Substitutions in a nanobody modelled against lipoyl synthase

An arginine projecting from a helix, beside a hydrophobic patch and a short β-strand, marked the site examined on lipoyl synthase from an unclassified Actinomycetota bacterium. The sequence used may represent one domain of the enzyme. All structures and outcomes reported here came from computation, and no affinity was measured.

Target sequence: MVKTGFMVGLGETADEVDALLDRLAEVGVDVVTIGQYLRPSSRHLPVVEYVPPQVFAGYASYGEELGLVVVSGPFVRSSFEAEAAYRQALRRKGWGACS

Starting nanobody: EVKLVESGGGLVQPGGSLRLSCAASGSIGDFFIMGWYRQTPGKQRDLVADIAPDGSTKYGDSVKGRFTISRDNTKNTVYLQMNSLKPEDTAVYYCYGLFDGRGVYWGQGTQVTVSS

Numbering ran sequentially along each chain and followed no antibody scheme. Every substitution was made in the binder. Each step was compared with the reference, the best design up to that point, and was carried forward only if it improved on it. The starting nanobody, the first reference, had no reliably modelled binding position.

Step 1. With I33T+F99L+G103P in place, the binder was predicted to underperform the reference. I33T shortened a hydrophobic side chain in CDR1 and made it polar, while the other substitutions removed an aromatic ring and a flexible glycine from CDR3. Neither design docked convincingly, so no contacts could explain the difference.

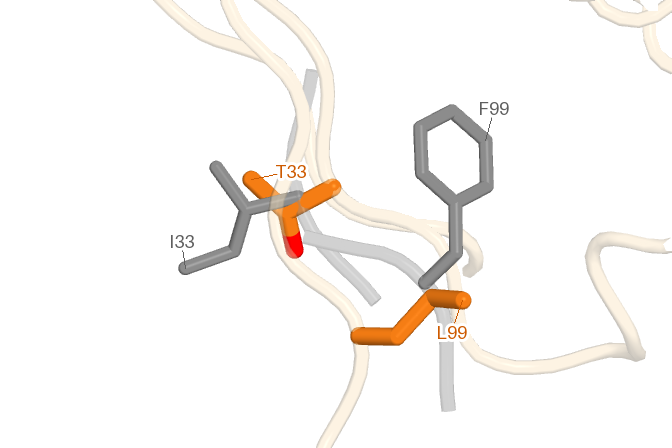
I33T and F99L, with the old binder laid onto the new pose and no target residue near enough to draw; close-ups show old side chains in gray, new ones in orange and target residues in blue. Each close-up shows one of several predicted models, with close polar atoms joined by dashes; some don't hold up in repeat predictions, and the text doesn't count them.

Step 2. The modelled complex suggested that G103P alone greatly tightened binding, and this variant became the reference. The binder now adopted a defined position, with the CDR3 proline resting against target M7, L10 and Y37. Proline restricts the backbone and offers a nonpolar ring, so it may have both shaped the loop and fitted this hydrophobic surface. By inference, I33T, F99L or their combination had cancelled that benefit in step 1.

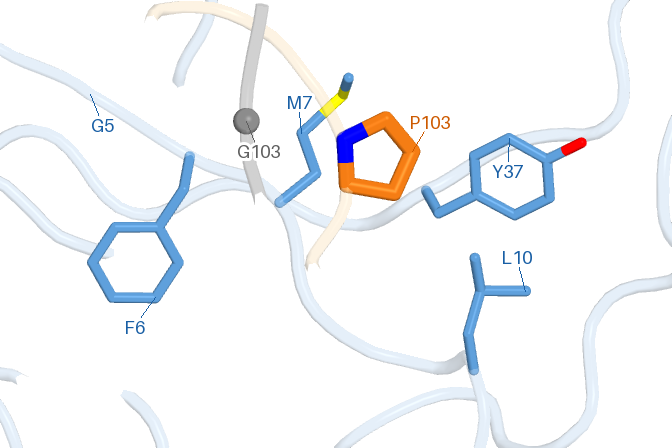
G103P with target G5, F6, M7, L10 and Y37.

Step 3. Swapped into the reference, R102W impaired predicted binding. Arginine and tryptophan at this CDR3 position each formed a main-chain hydrogen bond with the backbone of target M7. The indole gained no packing in exchange for the lost charge, but the contacts did not explain the decline.

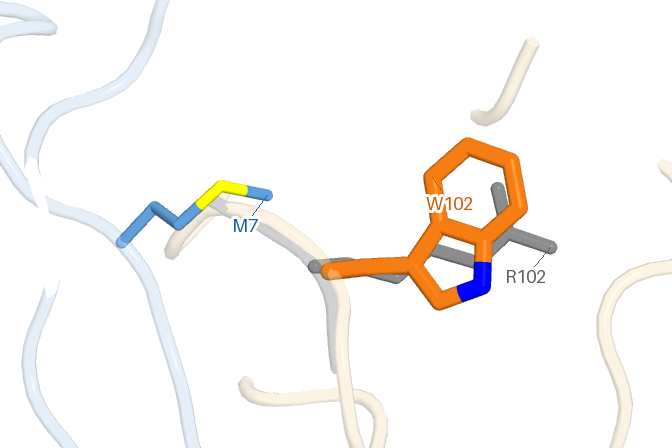
R102W with target M7.

Step 4. The D50Y variant was predicted to fall far short of the reference. In CDR2, D50 had lain against target R23 and formed a salt bridge with it; with tyrosine, the complex could no longer be modelled with confidence. A bulky, neutral ring probably could not replace a compact carboxylate as the partner of this arginine.

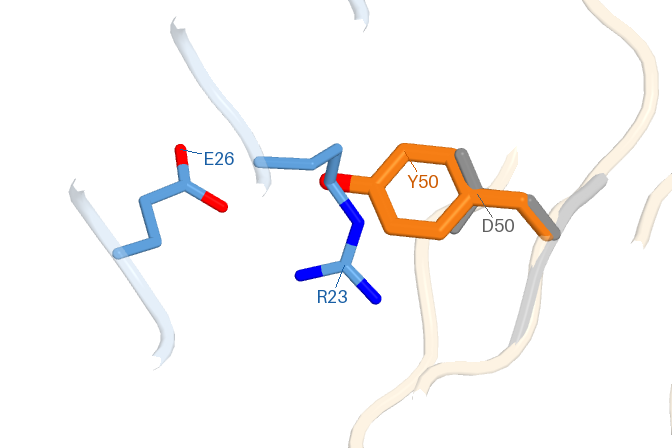
D50Y laid onto the earlier design's pose, with target R23 and E26.

Step 5. The model indicated that D54N+R102S+Y105F loosened binding. In CDR2, N54 only grazed target V27, against which the aspartate had packed, although binder A52 gained contact there. S102 kept the backbone bond to target M7. In CDR3, F105 lost the tyrosine's packing on target L10 and L45, and binder E1, I33 and W106 lost contact with target H44, L24 and E12, respectively. Reduced packing plausibly mattered, but no single substitution could be blamed.

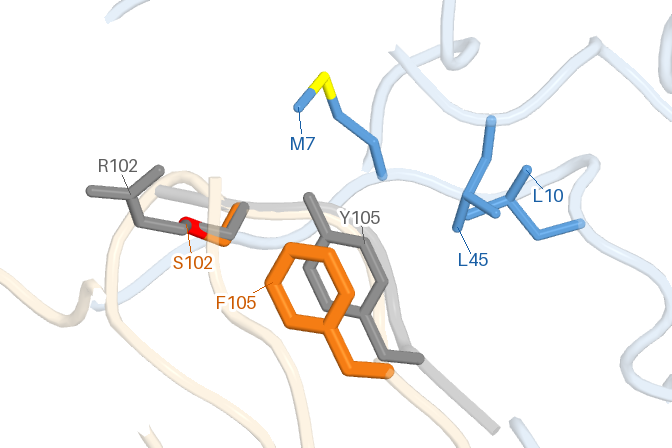
R102S and Y105F with target M7, L10 and L45.

Step 6. Introducing S56N weakened predicted binding. The CDR2 serine had hydrogen-bonded to target R23 through both its backbone and its side chain. Asparagine kept a side-chain bond and reached target V27, but the backbone bond disappeared, as did a bond from binder R45 to the backbone of target G11. The smaller serine appeared to allow a better hydrogen-bonding geometry.

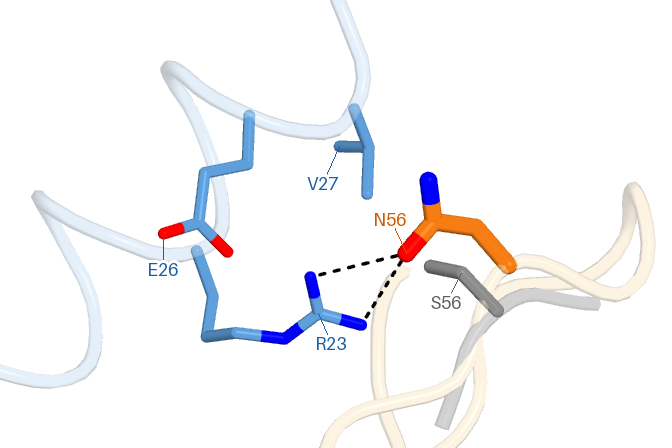
S56N with target R23, E26 and V27.

Step 7. Carrying Y96W, the binder scored below the reference in the prediction. At the base of CDR3, tryptophan packed against target L20, which tyrosine had scarcely reached. However, binder I33 lost contact with target L24, and binder W106 with target E12. The larger ring may have gained its local contact by shifting its neighbours.

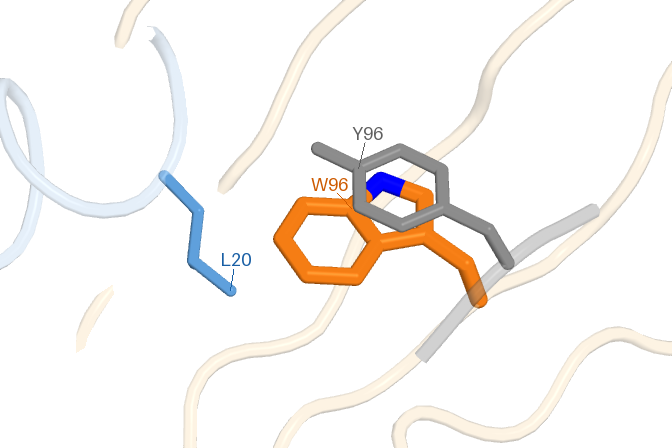
Y96W with target L20.

Step 8. The modelled complex suggested that A52V+G101F+V104L tightened binding, and all three were carried into the new reference. In CDR3, F101 kept the glycine's backbone bond to target G5 and added packing against target K3, T4, G5, S78 and S79. L104 preserved the valine's backbone bond to target M7 and its packing on F6 and L20, and also reached target E12. In CDR2, V52 remained marginal, brushing target V27.

Binder L98 gained contact with target L24 as binder I33 lost it, and binder D100 lost a bond to the target G5 backbone. Added nonpolar surface around intact strand pairing was a plausible source of the gain, although no substitution was tested alone.

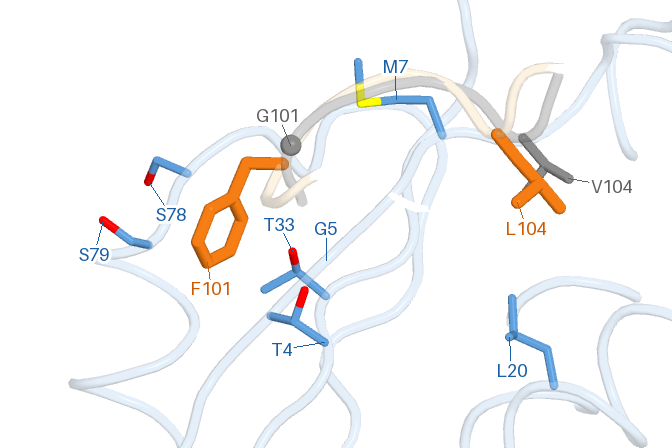
G101F and V104L with target T4, G5, M7, L20, T33, S78 and S79.

Step 9. Placed in the reference, F32S+K58E+D100W severely impaired predicted binding, leaving no dependable model of the complex. F32 in CDR1 had covered target V2, T4, L24 and V29, a largely nonpolar patch too broad for serine. K58 in CDR2 had packed on target R23 and formed a salt bridge with target E26, which glutamate would be expected to repel. D100 in CDR3 had hydrogen-bonded to target T4. Any of these losses could have contributed.

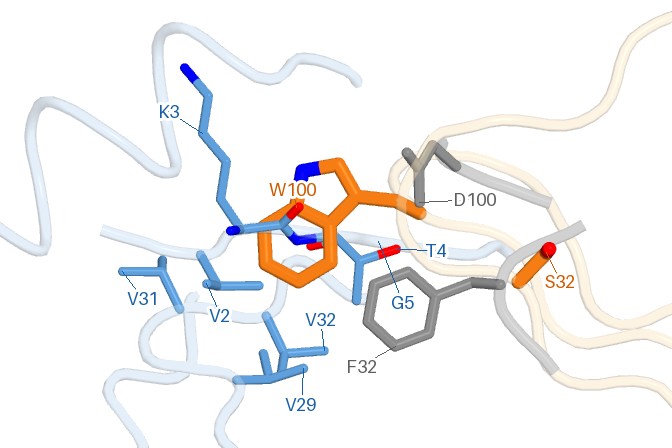
D100W and F32S laid onto the earlier design's pose, with target V2, K3, T4, G5, V29, V31 and V32.

Step 10. With L98Y+F99H+F101L in CDR3, the binder was predicted to perform far worse than the reference. Y98 kept the leucine's contacts with target F6, L20 and L24 and added hydrogen bonds to target T4 and G5, while position 99 stayed peripheral. L101 retained the backbone bond to target G5 but none of the ring's packing. Binder R102 and L104 lost their backbone bonds to target M7, and binder Y105 left target L45. New contacts from binder F32 and D100 apparently did not offset the disrupted strand pairing.

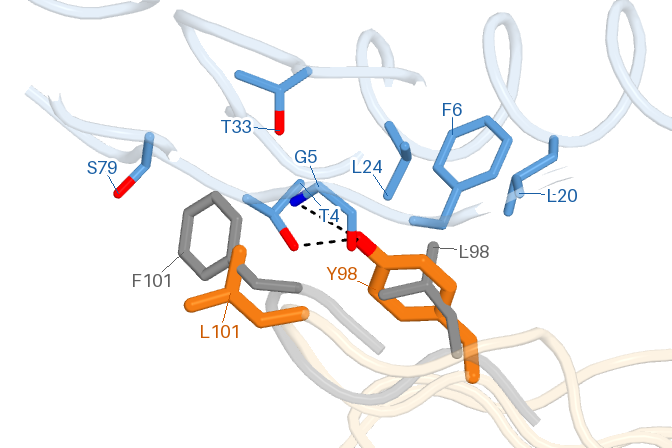
F101L and L98Y with target T4, G5, F6, L20, L24, T33 and S79.

Step 11. The model indicated that F32Y+I33Y+D100N greatly loosened binding. Y32 kept only target V29 from the patch that phenylalanine had covered, and binder L98 lost target L24. Y33 added target L20 to the isoleucine's contact with R23, binder V52 settled against target V27, and N100 still bonded to target T4. A hydroxyl at position 32 may have suited the nonpolar patch poorly, though its effect was not isolated.

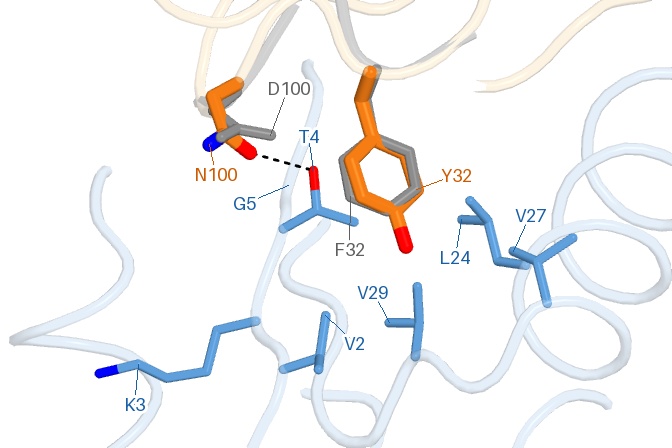
F32Y and D100N with target V2, K3, T4, G5, L24, V27 and V29.

Step 12. Applied to the reference, S56N+R102E+P103G sharply reduced predicted binding. N56 again lacked the serine's backbone bond to target R23. E102 lost the main-chain bond to target M7, and G103 only skimmed target F6 and M7, whereas proline had packed on target M7 and Y37. The pattern suggested that CDR3 had slackened along the target strand.

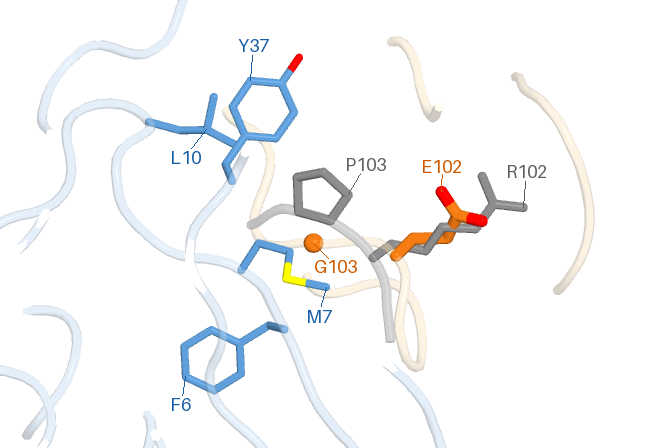
P103G and R102E with target F6, M7, L10 and Y37.

Step 13. The R102H variant was predicted to underperform the reference by a wide margin. Histidine kept the backbone bond to target M7, but binder F32 lost target L24 and V29, binder F101 lost target K3, and binder F31 moved against target T4, L24 and V27. As with tryptophan, the local contacts did not account for the result. Arginine may have contributed indirectly, through its charge or the conformation of the loop.

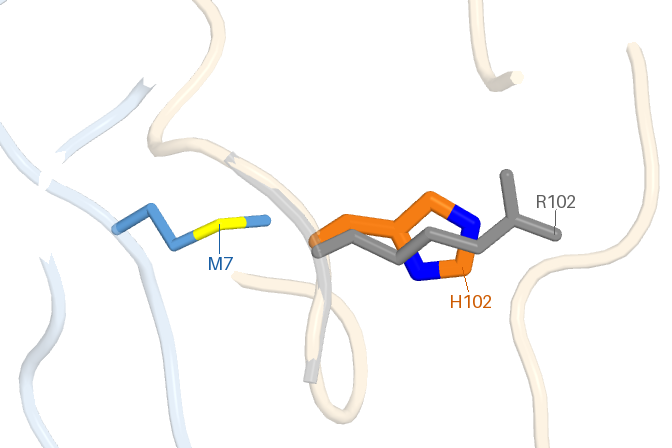
R102H with target M7.

Step 14. The calculation suggested that P103G alone loosened binding drastically. With the proline that had packed on target M7 and Y37 removed, the binder had no well-defined placement, even though F101 and L104 were present. This mirrored step 2 and supported a role for proline in organizing CDR3.

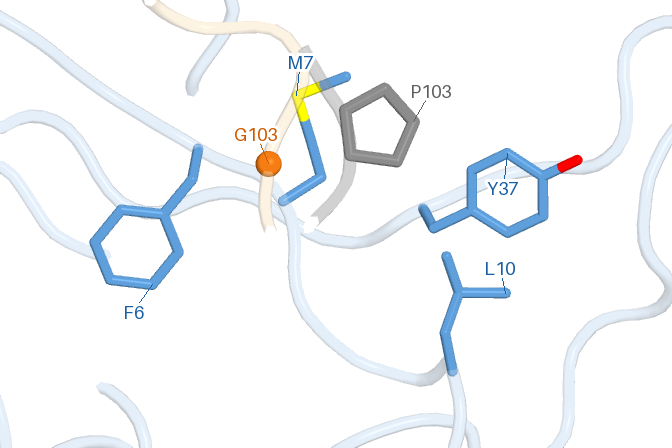
P103G laid onto the earlier design's pose, with target F6, M7, L10 and Y37.

Step 15. Swapped into CDR3, F101Y+P103E+Y105N strongly impaired predicted binding, and no credible docking remained. The substitutions added a hydroxyl to the ring beside target K3 and S79, put a charge where proline had met target M7 and Y37, and removed the ring resting on target L45. Given step 14, loss of the proline may have sufficed, so the other substitutions could not be judged.

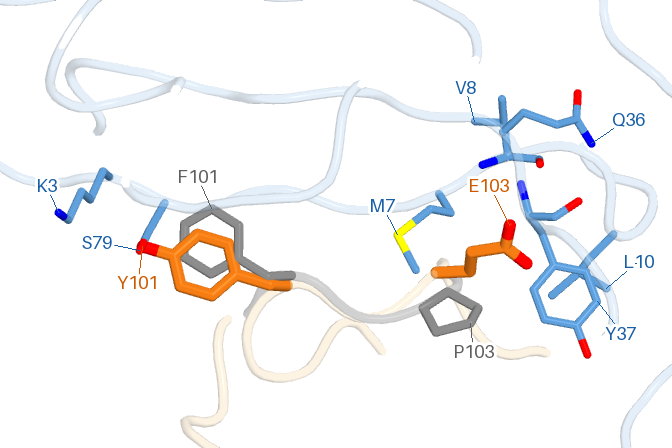
F101Y and P103E laid onto the earlier design's pose, with target K3, M7, V8, L10, Q36, Y37 and S79.

Step 16. With D100T in place, the binder was predicted to trail the reference. Threonine preserved the hydrogen bond to target T4. However, binder F32 lost target L24 and V29 as binder F31 moved onto target T4, L24 and V27, much as in step 13, and binder Y37 lost target E16. The cost seemed to lie in this rearrangement, whose cause the contacts did not reveal.

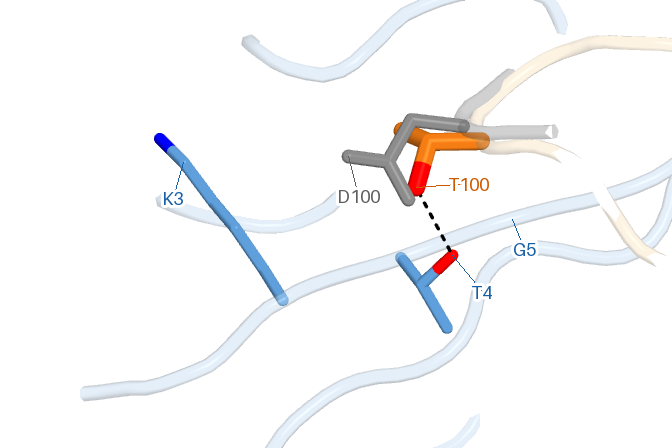
D100T with target K3, T4 and G5.

Step 17. The modelled complex suggested that L98N greatly weakened binding. Leucine had packed among target F6, L20 and L24. Asparagine kept only L20 and gained a hydrogen bond to the target G5 backbone, while binder I33 picked up target L24 and binder S56 lost its side-chain bond to target R23. The new polar contact probably could not repay the loss of hydrophobic burial.

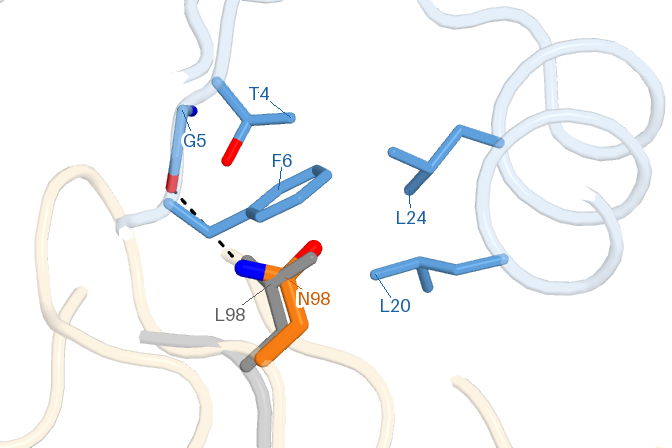
L98N with target T4, G5, F6, L20 and L24.

Step 18. Introduced together, F32L+R102E+P103G severely impaired predicted binding, and the binder's position became uncertain. Leucine offered less surface than phenylalanine to the patch around target L24 and V29, glutamate reversed the charge beside target M7, and glycine removed the proline ring. Because P103G alone had been similarly damaging, the result said little about the other substitutions.

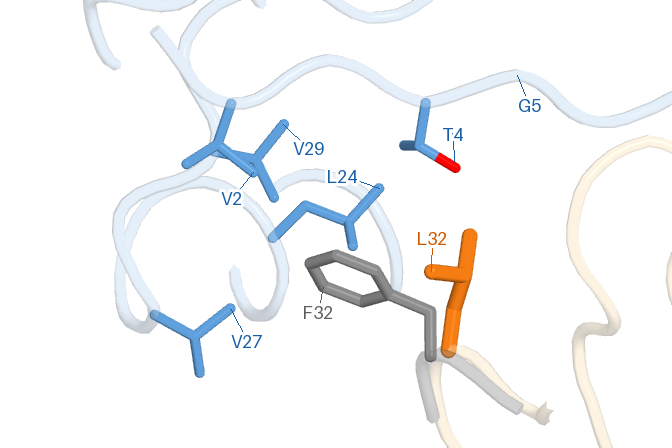
F32L with target V2, T4, G5, L24, V27 and V29.

The best design overall was that of step 8, which differed from the start by A52V+G101F+G103P+V104L. It was predicted to bind far better than the starting nanobody, with moderate confidence in the modelled interface.

Final nanobody: EVKLVESGGGLVQPGGSLRLSCAASGSIGDFFIMGWYRQTPGKQRDLVADIVPDGSTKYGDSVKGRFTISRDNTKNTVYLQMNSLKPEDTAVYYCYGLFDFRPLYWGQGTQVTVSS

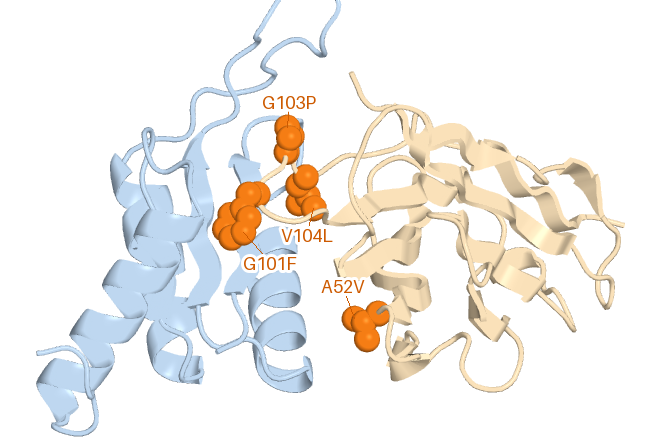
The whole final complex, with the target in pale blue, the binder in pale orange and side chains that differ from the start as orange spheres.

The predictions favored a CDR3 whose backbone paired with target G5 and M7 through binder positions 101, 102 and 104. Proline at 103, against target M7 and Y37, had the clearest support. Hydrophobic side chains surrounded this pairing: L98 and L104 on target F6 and L20, F101 across the strand and target S78 and S79, F32 on the patch around target L24 and V29, and Y105 on target L45. Of these, only L98 was tested alone.

On the target helix, the predictions favored a small acid at binder position 50 and serine at 56 to hold R23. Salt bridges from binder K58 to target E26 and from framework R45 to target E16 accompanied them, without being tested individually. Aspartate at 100 and arginine at 102 outperformed their single replacements for reasons the contacts left unclear.

The models argued against glycine at 103, a small polar residue at 98, loss of the charge at 50 and the larger tryptophan at 96. They also disfavored new local contacts that came at the expense of backbone pairing or established hydrophobic packing.